A single tyrosine sits among the arginines, lysines and phenylalanines of a site on holo-[acyl-carrier-protein] synthase from an Acholeplasmataceae bacterium. This patch, part positive and part greasy, is the target of a 91-residue minibinder. Every structure and change in binding described here is computed, not measured.

The target: MKNIGIDIVENVRFDSFIDNPRKYSRILSDKEKDLFARITNKSRKREFLAGRFAAKEAVIKALAHSGYSFKYTRISVLNAPDGSPYVELEDCPAVKILLSLSHGKENTVAVAVLVDKDE

The starting binder: VRRYGLEALLRQPSDARLDRAIDRVDRRVAATSDPAERRELERELNALIRVEYLFSQDPELRRAVARMPEADRAELARVAREGGFDVADLD

In silico complex, binder last:
């Protein structure tokens, strides 16, 4: 299936990002920066950044054959009321991406699926 | 795919050079009114941030990439721009 992206990231590589707004603001959308600002625990900040980066990489791969291109800050990974992650693409409400995240001790894995709007 | 010095950056990687390159490309993304150019610049921007991620906490990887044959660095740059990049791709 050509509309699937998968990505794995090493969690510790985000340690240099956690306390560096110049670095994480290049990855996070404005909405995600608001969410990130509420996190006080360093381990949770690492998990958040790793999750968002892995998710956005998976999204970009899922879109590779679609003609769409997005810098990271134009992709928002948000949470529904039940806690499940969902994707917003800036100015592209017709494009639907299904997303799944899995956090391990050392790595974070994301899977993104591009879905036709009529499915 | 436009080249914004990613290959040259990989030859002599440093946090300061990465930071300036990312800022330069991001400013060009904001300045362009051409959708095709914006897509290419956004792809380059993502590639630079991908490299920043990969080199974070890994000075040995930085040195190894700087010592690679130019053809291998060019391949690394190509993979970084395509968005299939992970640590295994650098071994």

The binder's second helix presents aspartates to target Arg22, Arg26 and Lys71. Its third helix runs past target Tyr72 and ends in a loop beside target Arg13. All swaps are in the binder, and each mutant is built on and compared with the best design so far, called the reference.

Do isoleucine 22 to asparagine, valine 29 to tyrosine and glutamine 57 to serine leave binding intact? No, they are predicted to impair it. Binder Ile22 normally rests against target Arg26, while the other two only graze the target. The mutant has no reliable pose, so the cause stays open.

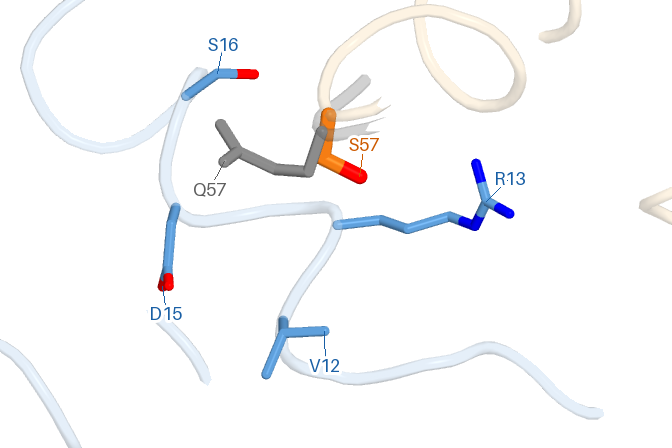
Glutamine 57 to serine near target Val12, Arg13, Asp15 and Ser16, with the old side chain gray, the new one orange and target residues blue. Only one of the repeated predictions is pictured each time, with dashes for its possible hydrogen bonds; the discussion ignores those that don't recur across predictions.

Would you expect asparagine 46 to glycine, serine 56 to glutamine and valine 87 to arginine to destabilise the complex? Yes, it is likely destabilised. In the reference, Asn46 hydrogen-bonds to the backbone of target Phe70 and Tyr72, and Ser56 to target Arg13 and Ser16. Glycine has no side chain to offer, which may matter, but the new pose is too uncertain to tell.

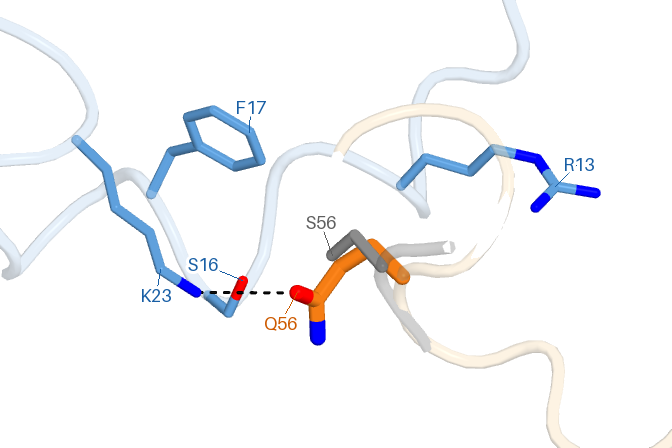
Serine 56 to glutamine beside target Arg13, Ser16, Phe17 and Lys23.

Do glutamate 42 to isoleucine and glycine 84 to glutamate strengthen binding? Yes, predicted binding improves, and this becomes the reference. Position 42, in the third helix, gives up a salt bridge to target Arg74 but now packs against target Ser69 and Phe70 as well as Lys71. Glu84 makes no lasting contact, so the broader packing is the likelier explanation.

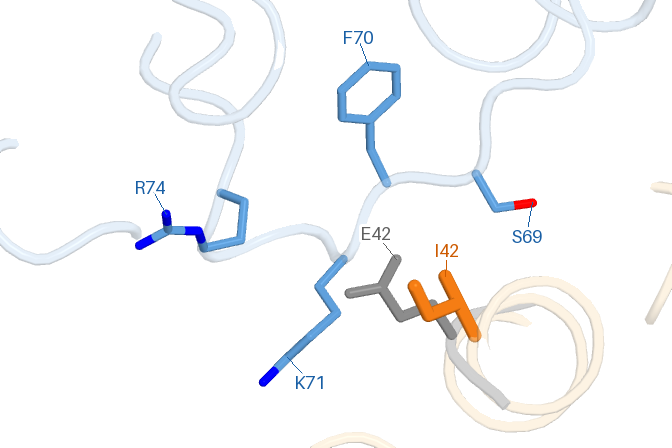
Glutamate 42 to isoleucine with target Ser69, Phe70, Lys71 and Arg74.

Would a mutant with asparagine 46 to glutamine, glutamine 57 to glycine and alanine 80 to leucine bind less well than the reference? No, it is expected to bind better, and all three swaps carry forward. Gln46 keeps the hydrogen bond to target Phe70 and the packing on Tyr72, while Gly57 and Leu80 have no stable contacts. The interface offers no clear reason for the gain.

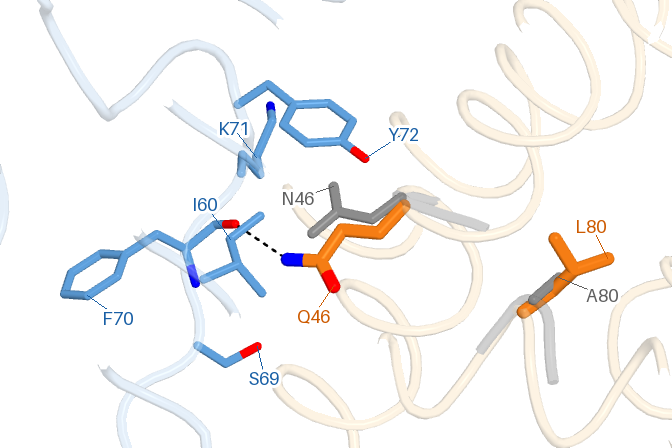
Asparagine 46 to glutamine and alanine 80 to leucine, with target Ile60, Phe70 and Tyr72.

After phenylalanine 55 to tyrosine, serine 56 to alanine and aspartate 58 to asparagine, how well does the binder bind? Probably far less well. Ala56 loses serine's hydrogen bonds, and neutral Asn58 loses the salt bridge to target Arg13, which Tyr55 only brushes. The missing charge is a plausible culprit, though not an isolated one.

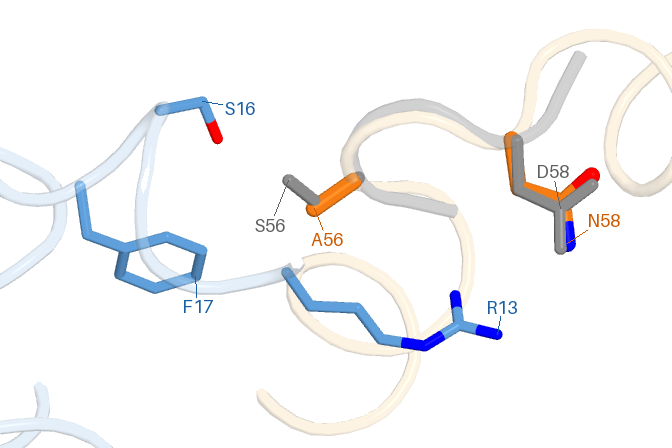
Serine 56 to alanine and aspartate 58 to asparagine near target Arg13, Ser16 and Phe17.

Are glutamine 46 to leucine, serine 56 to glutamine and aspartate 89 to leucine a gain, a loss or neutral? A predicted loss. Leu46 still packs on target Tyr72, but its hydrocarbon side chain cannot hydrogen-bond to Phe70. Gln56 leaves target Arg13 for Phe17 and Lys23. Either could hurt, while position 89 stays off the interface.

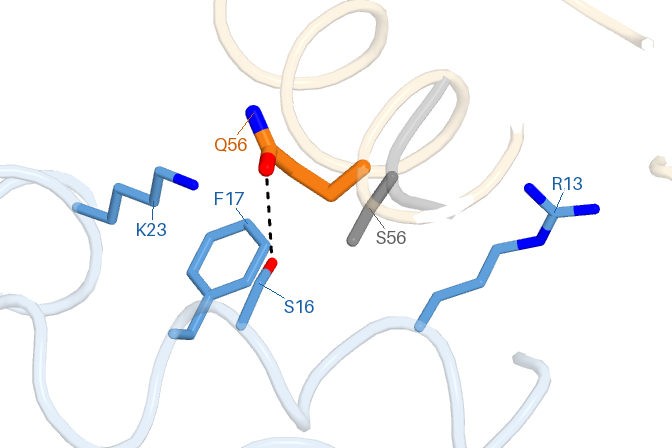
Serine 56 to glutamine among target Arg13, Ser16, Phe17 and Lys23.

Does glutamate 52 to methionine leave binding intact? Yes, and the prediction improves, making this the reference. This third-helix position trades its salt bridge to target Arg26 for packing against Arg26 and Ile27, while keeping Phe17 and Lys23. Binder Asp19 also gains a salt bridge to target Arg22. A flexible, greasy side chain seems to suit a pocket lined partly by the carbon stems of charged residues.

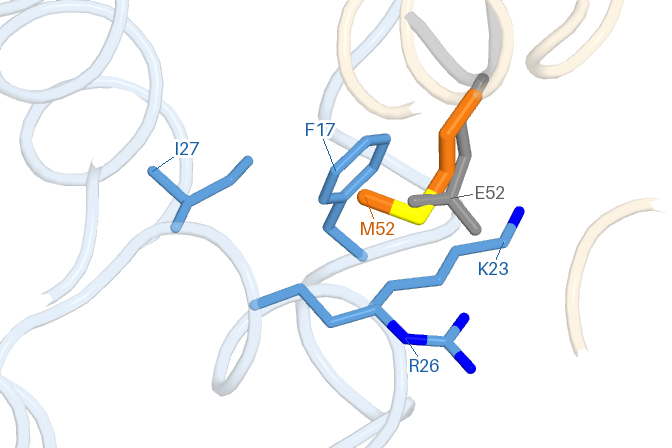
Glutamate 52 to methionine with target Phe17, Lys23, Arg26 and Ile27.

Would you expect alanine 30 to aspartate and glutamate 44 to aspartate to destabilise the complex? No, stability likely stays about the same, and the reference stands. Asp30 adds a salt bridge to target Lys71, and position 44 remains out of contact. Binder Arg39 and Ser56 lose some packing, perhaps offsetting the new bridge.

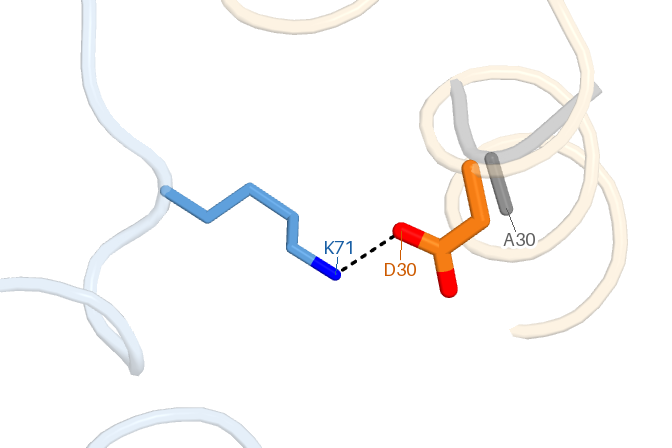
Alanine 30 to aspartate beside target Lys71.

Do aspartate 23 to glutamate, isoleucine 49 to alanine and serine 56 to aspartate strengthen binding? No, predicted binding is much weaker. No convincing pose emerges. Binder Ile49 normally lies against target Arg26 and Tyr72, so alanine might leave a hole, though the other swaps also alter contacting residues.

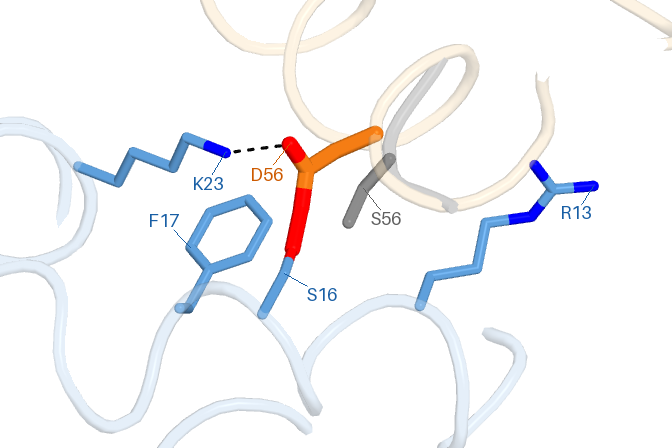
Serine 56 to aspartate near target Arg13, Ser16, Phe17 and Lys23.

Would a mutant with glutamine 46 to tryptophan, glycine 83 to tryptophan and aspartate 91 to glycine bind less well? Yes, according to the prediction. Trp46 keeps glutamine's contacts and adds target Ser69, but binder Arg39 loses Ser69 and binder Ile42 loses target Phe70. The bulky ring may crowd its neighbours. Trp83 only skims the target, and Gly91 makes no lasting contact.

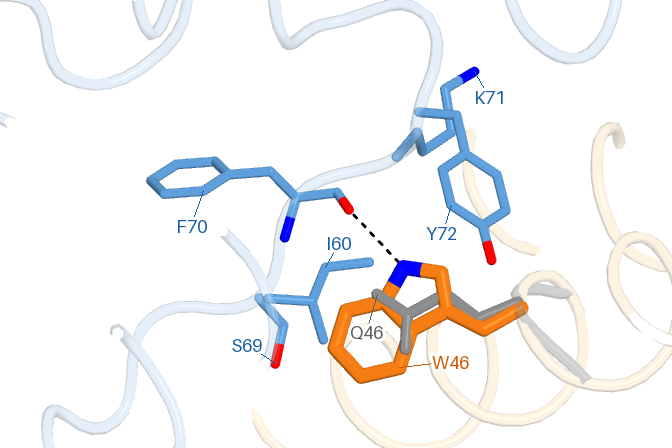
Glutamine 46 to tryptophan with target Ile60, Ser69, Phe70 and Tyr72.

After isoleucine 22 to tyrosine and leucine 90 to tyrosine, how well does the binder bind? Probably less well. Tyr22 still packs on target Arg26, and Tyr90 is off the interface. Despite new contacts elsewhere, binder Met52 loses target Phe17, Lys23 and Arg26, suggesting that the larger residue at 22 disturbs that pocket.

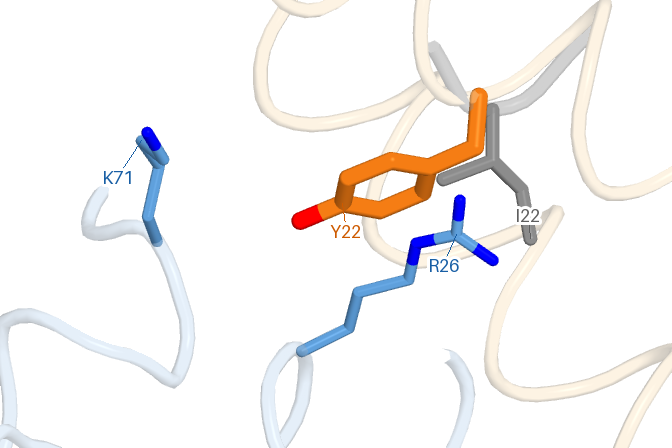
Isoleucine 22 to tyrosine with target Arg26 and Lys71.

Are aspartate 19 to valine, aspartate 23 to methionine and tyrosine 53 to asparagine a gain, a loss or neutral? A large predicted loss. The swaps remove the acids paired with target Arg22 and Arg26, along with the ring packed against target Val9, Arg13, Phe14 and Phe53. The mutant cannot be placed with confidence, and blame cannot be divided.

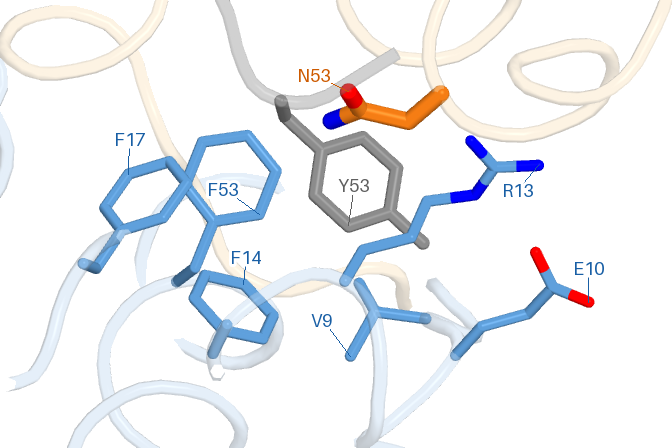
Tyrosine 53 to asparagine, laid onto the earlier pose, with target Val9, Arg13, Phe14 and Phe53.

Do arginine 50 to lysine and methionine 52 to leucine leave binding intact? No, modelled binding suffers. Lys50 touches target Glu57 without arginine's salt bridge, and branched Leu52 keeps target Phe17 and Lys23 but misses Arg26 and Ile27. Both swaps are conservative, yet reach and shape appear to matter.

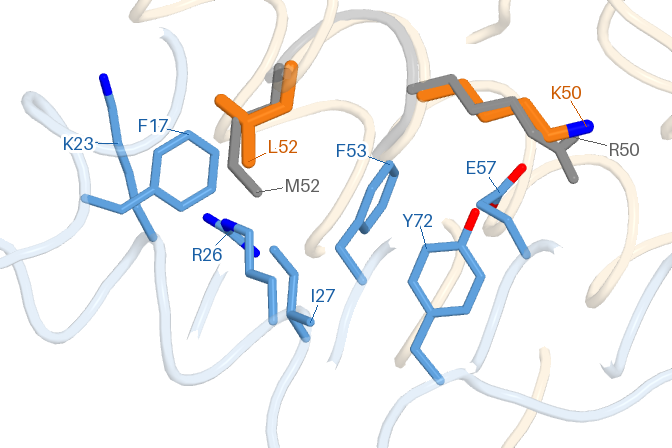
Methionine 52 to leucine and arginine 50 to lysine with target Phe17, Arg26, Ile27 and Glu57.

Would you expect glutamine 46 to histidine, isoleucine 49 to leucine and tyrosine 53 to arginine to destabilise the complex? Yes, likely severely. All three are interface positions on the third helix. Arg53 would bring positive charge into a greasy patch beside target Arg13, but without a trustworthy pose that explanation is a guess.

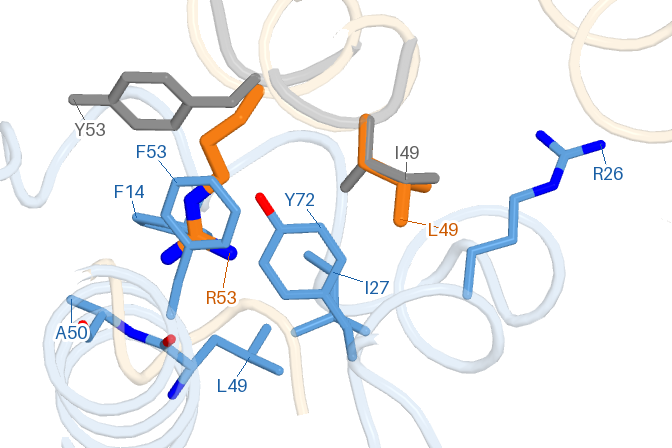
Tyrosine 53 to arginine and isoleucine 49 to leucine, laid onto the earlier pose, with target Phe14, Arg26, Phe53 and Tyr72.

Do arginine 50 to tyrosine, aspartate 58 to serine and leucine 90 to lysine strengthen binding? No, it is predicted to weaken sharply. Tyr50 packs on target Phe53 and Glu57 but cannot form the salt bridge. Ser58 loses the bridge to target Arg13, and binder Ser56 also lets go of that arginine. With Lys90 out of contact, the broken charge pairs look responsible.

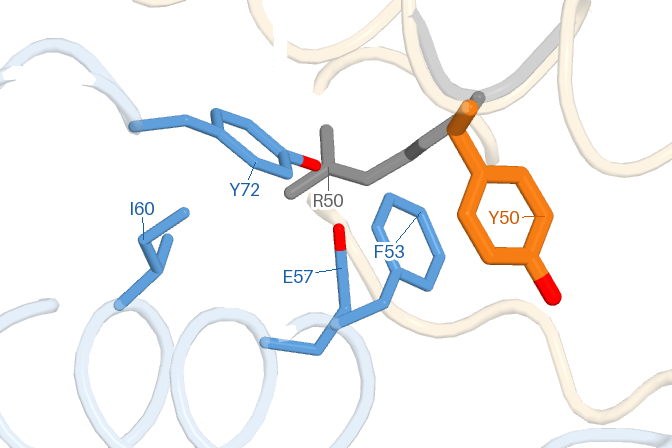
Arginine 50 to tyrosine with target Phe53, Glu57, Ile60 and Tyr72.

Would a mutant with alanine 30 to aspartate, serine 56 to alanine and valine 79 to alanine bind less well? No, it is expected to bind better, and becomes the reference. Asp30 bridges to target Lys71, Ala56 packs on target Arg13 without serine's hydrogen bonds, and Ala79 is off the interface. No swap earns sole credit. Still, Ala56 is tolerated here, which shifts suspicion for its earlier poor showing toward Asn58 or Tyr55.

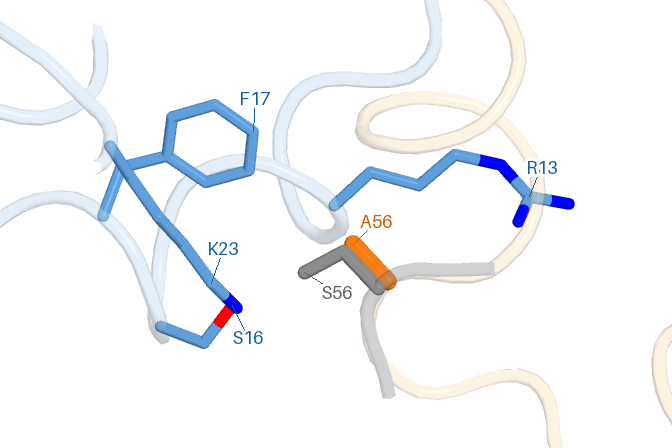
Serine 56 to alanine near target Arg13, Ser16, Phe17 and Lys23.

After phenylalanine 85 to histidine and leucine 90 to isoleucine, how well does the binder bind? Probably about as well as before, so neither is kept. Where Phe85 only grazed target Glu57, His85 packs against it and hydrogen-bonds to target Asp7, with no evident benefit. Position 90 remains out of contact.

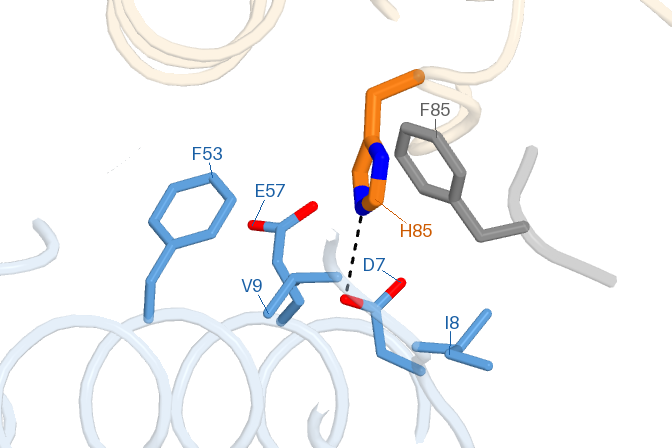
Phenylalanine 85 to histidine, with the old binder laid onto the new pose, near target Asp7 and Glu57.

Are glutamate 7 to aspartate and glutamate 60 to glycine a gain, a loss or neutral? Neutral in the prediction, leaving the reference unchanged. These positions, in the binder's first and fourth helices, make no lasting target contact before or after.

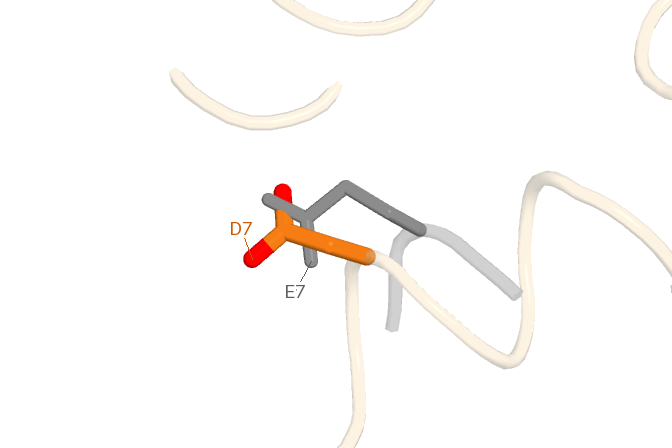
Glutamate 7 to aspartate, with no target residue close enough to draw.

Do aspartate 23 to glutamate and valine 87 to proline leave binding intact? Yes, predicted binding is essentially untouched, and the reference stays. Glu23 preserves the salt bridge to target Arg26, so either acid seems to serve. Pro87 adds packing on target Arg13 to no apparent advantage.

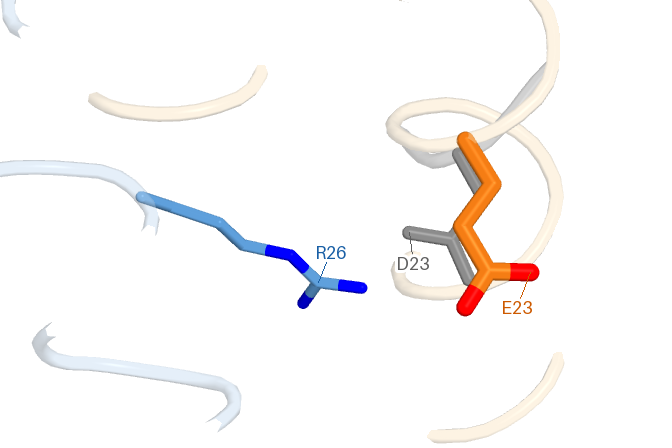
Aspartate 23 to glutamate beside target Arg26.

The best design overall is therefore the reference that gained Asp30, Ala56 and Ala79, on top of Ile42, Gln46, Met52, Gly57, Leu80 and Glu84. It has a confidently modelled interface and is predicted to bind far better than the starting binder.

Its sequence: VRRYGLEALLRQPSDARLDRAIDRVDRRVDATSDPAERRELIRELQALIRVMYLFAGDPELRRAVARMPEADRAELARALREGEFDVADLD

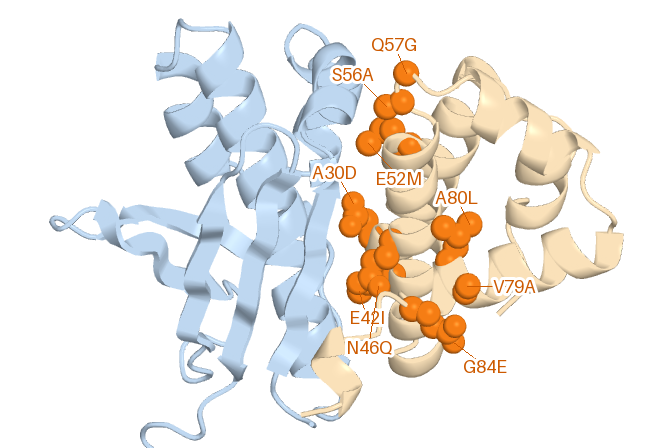
The final complex, with the target pale blue, the binder pale orange and side chains that differ from the start as orange spheres.

The predictions favor a binder with a greasy third helix flanked by matched charges. On that helix, they favor isoleucine at 42 against target Ser69 to Lys71, glutamine at 46 bonding to the backbone of target Phe70, and isoleucine at 49 against target Arg26 and Tyr72. Methionine at 52, the only swap tested alone, reaches from target Phe17 to Ile27, and tyrosine at 53 covers target Val9, Phe14 and Phe53.

Around this core, they favor acids at binder 19 and 23 for target Arg22 and Arg26, at 26 and 30 for target Lys71, and at 58 for target Arg13. Binder Arg50 pairs with target Glu57, and a small residue suits position 56.

Mutants that neutralise Asp58, replace Ile22, Ile49, Arg50 or Tyr53, or put glycine, leucine, histidine or tryptophan at 46 all fare worse in the predictions. Those swaps come in groups, so treat each as something to avoid provisionally. Extra contacts from the binder's tail bring no clear predicted reward.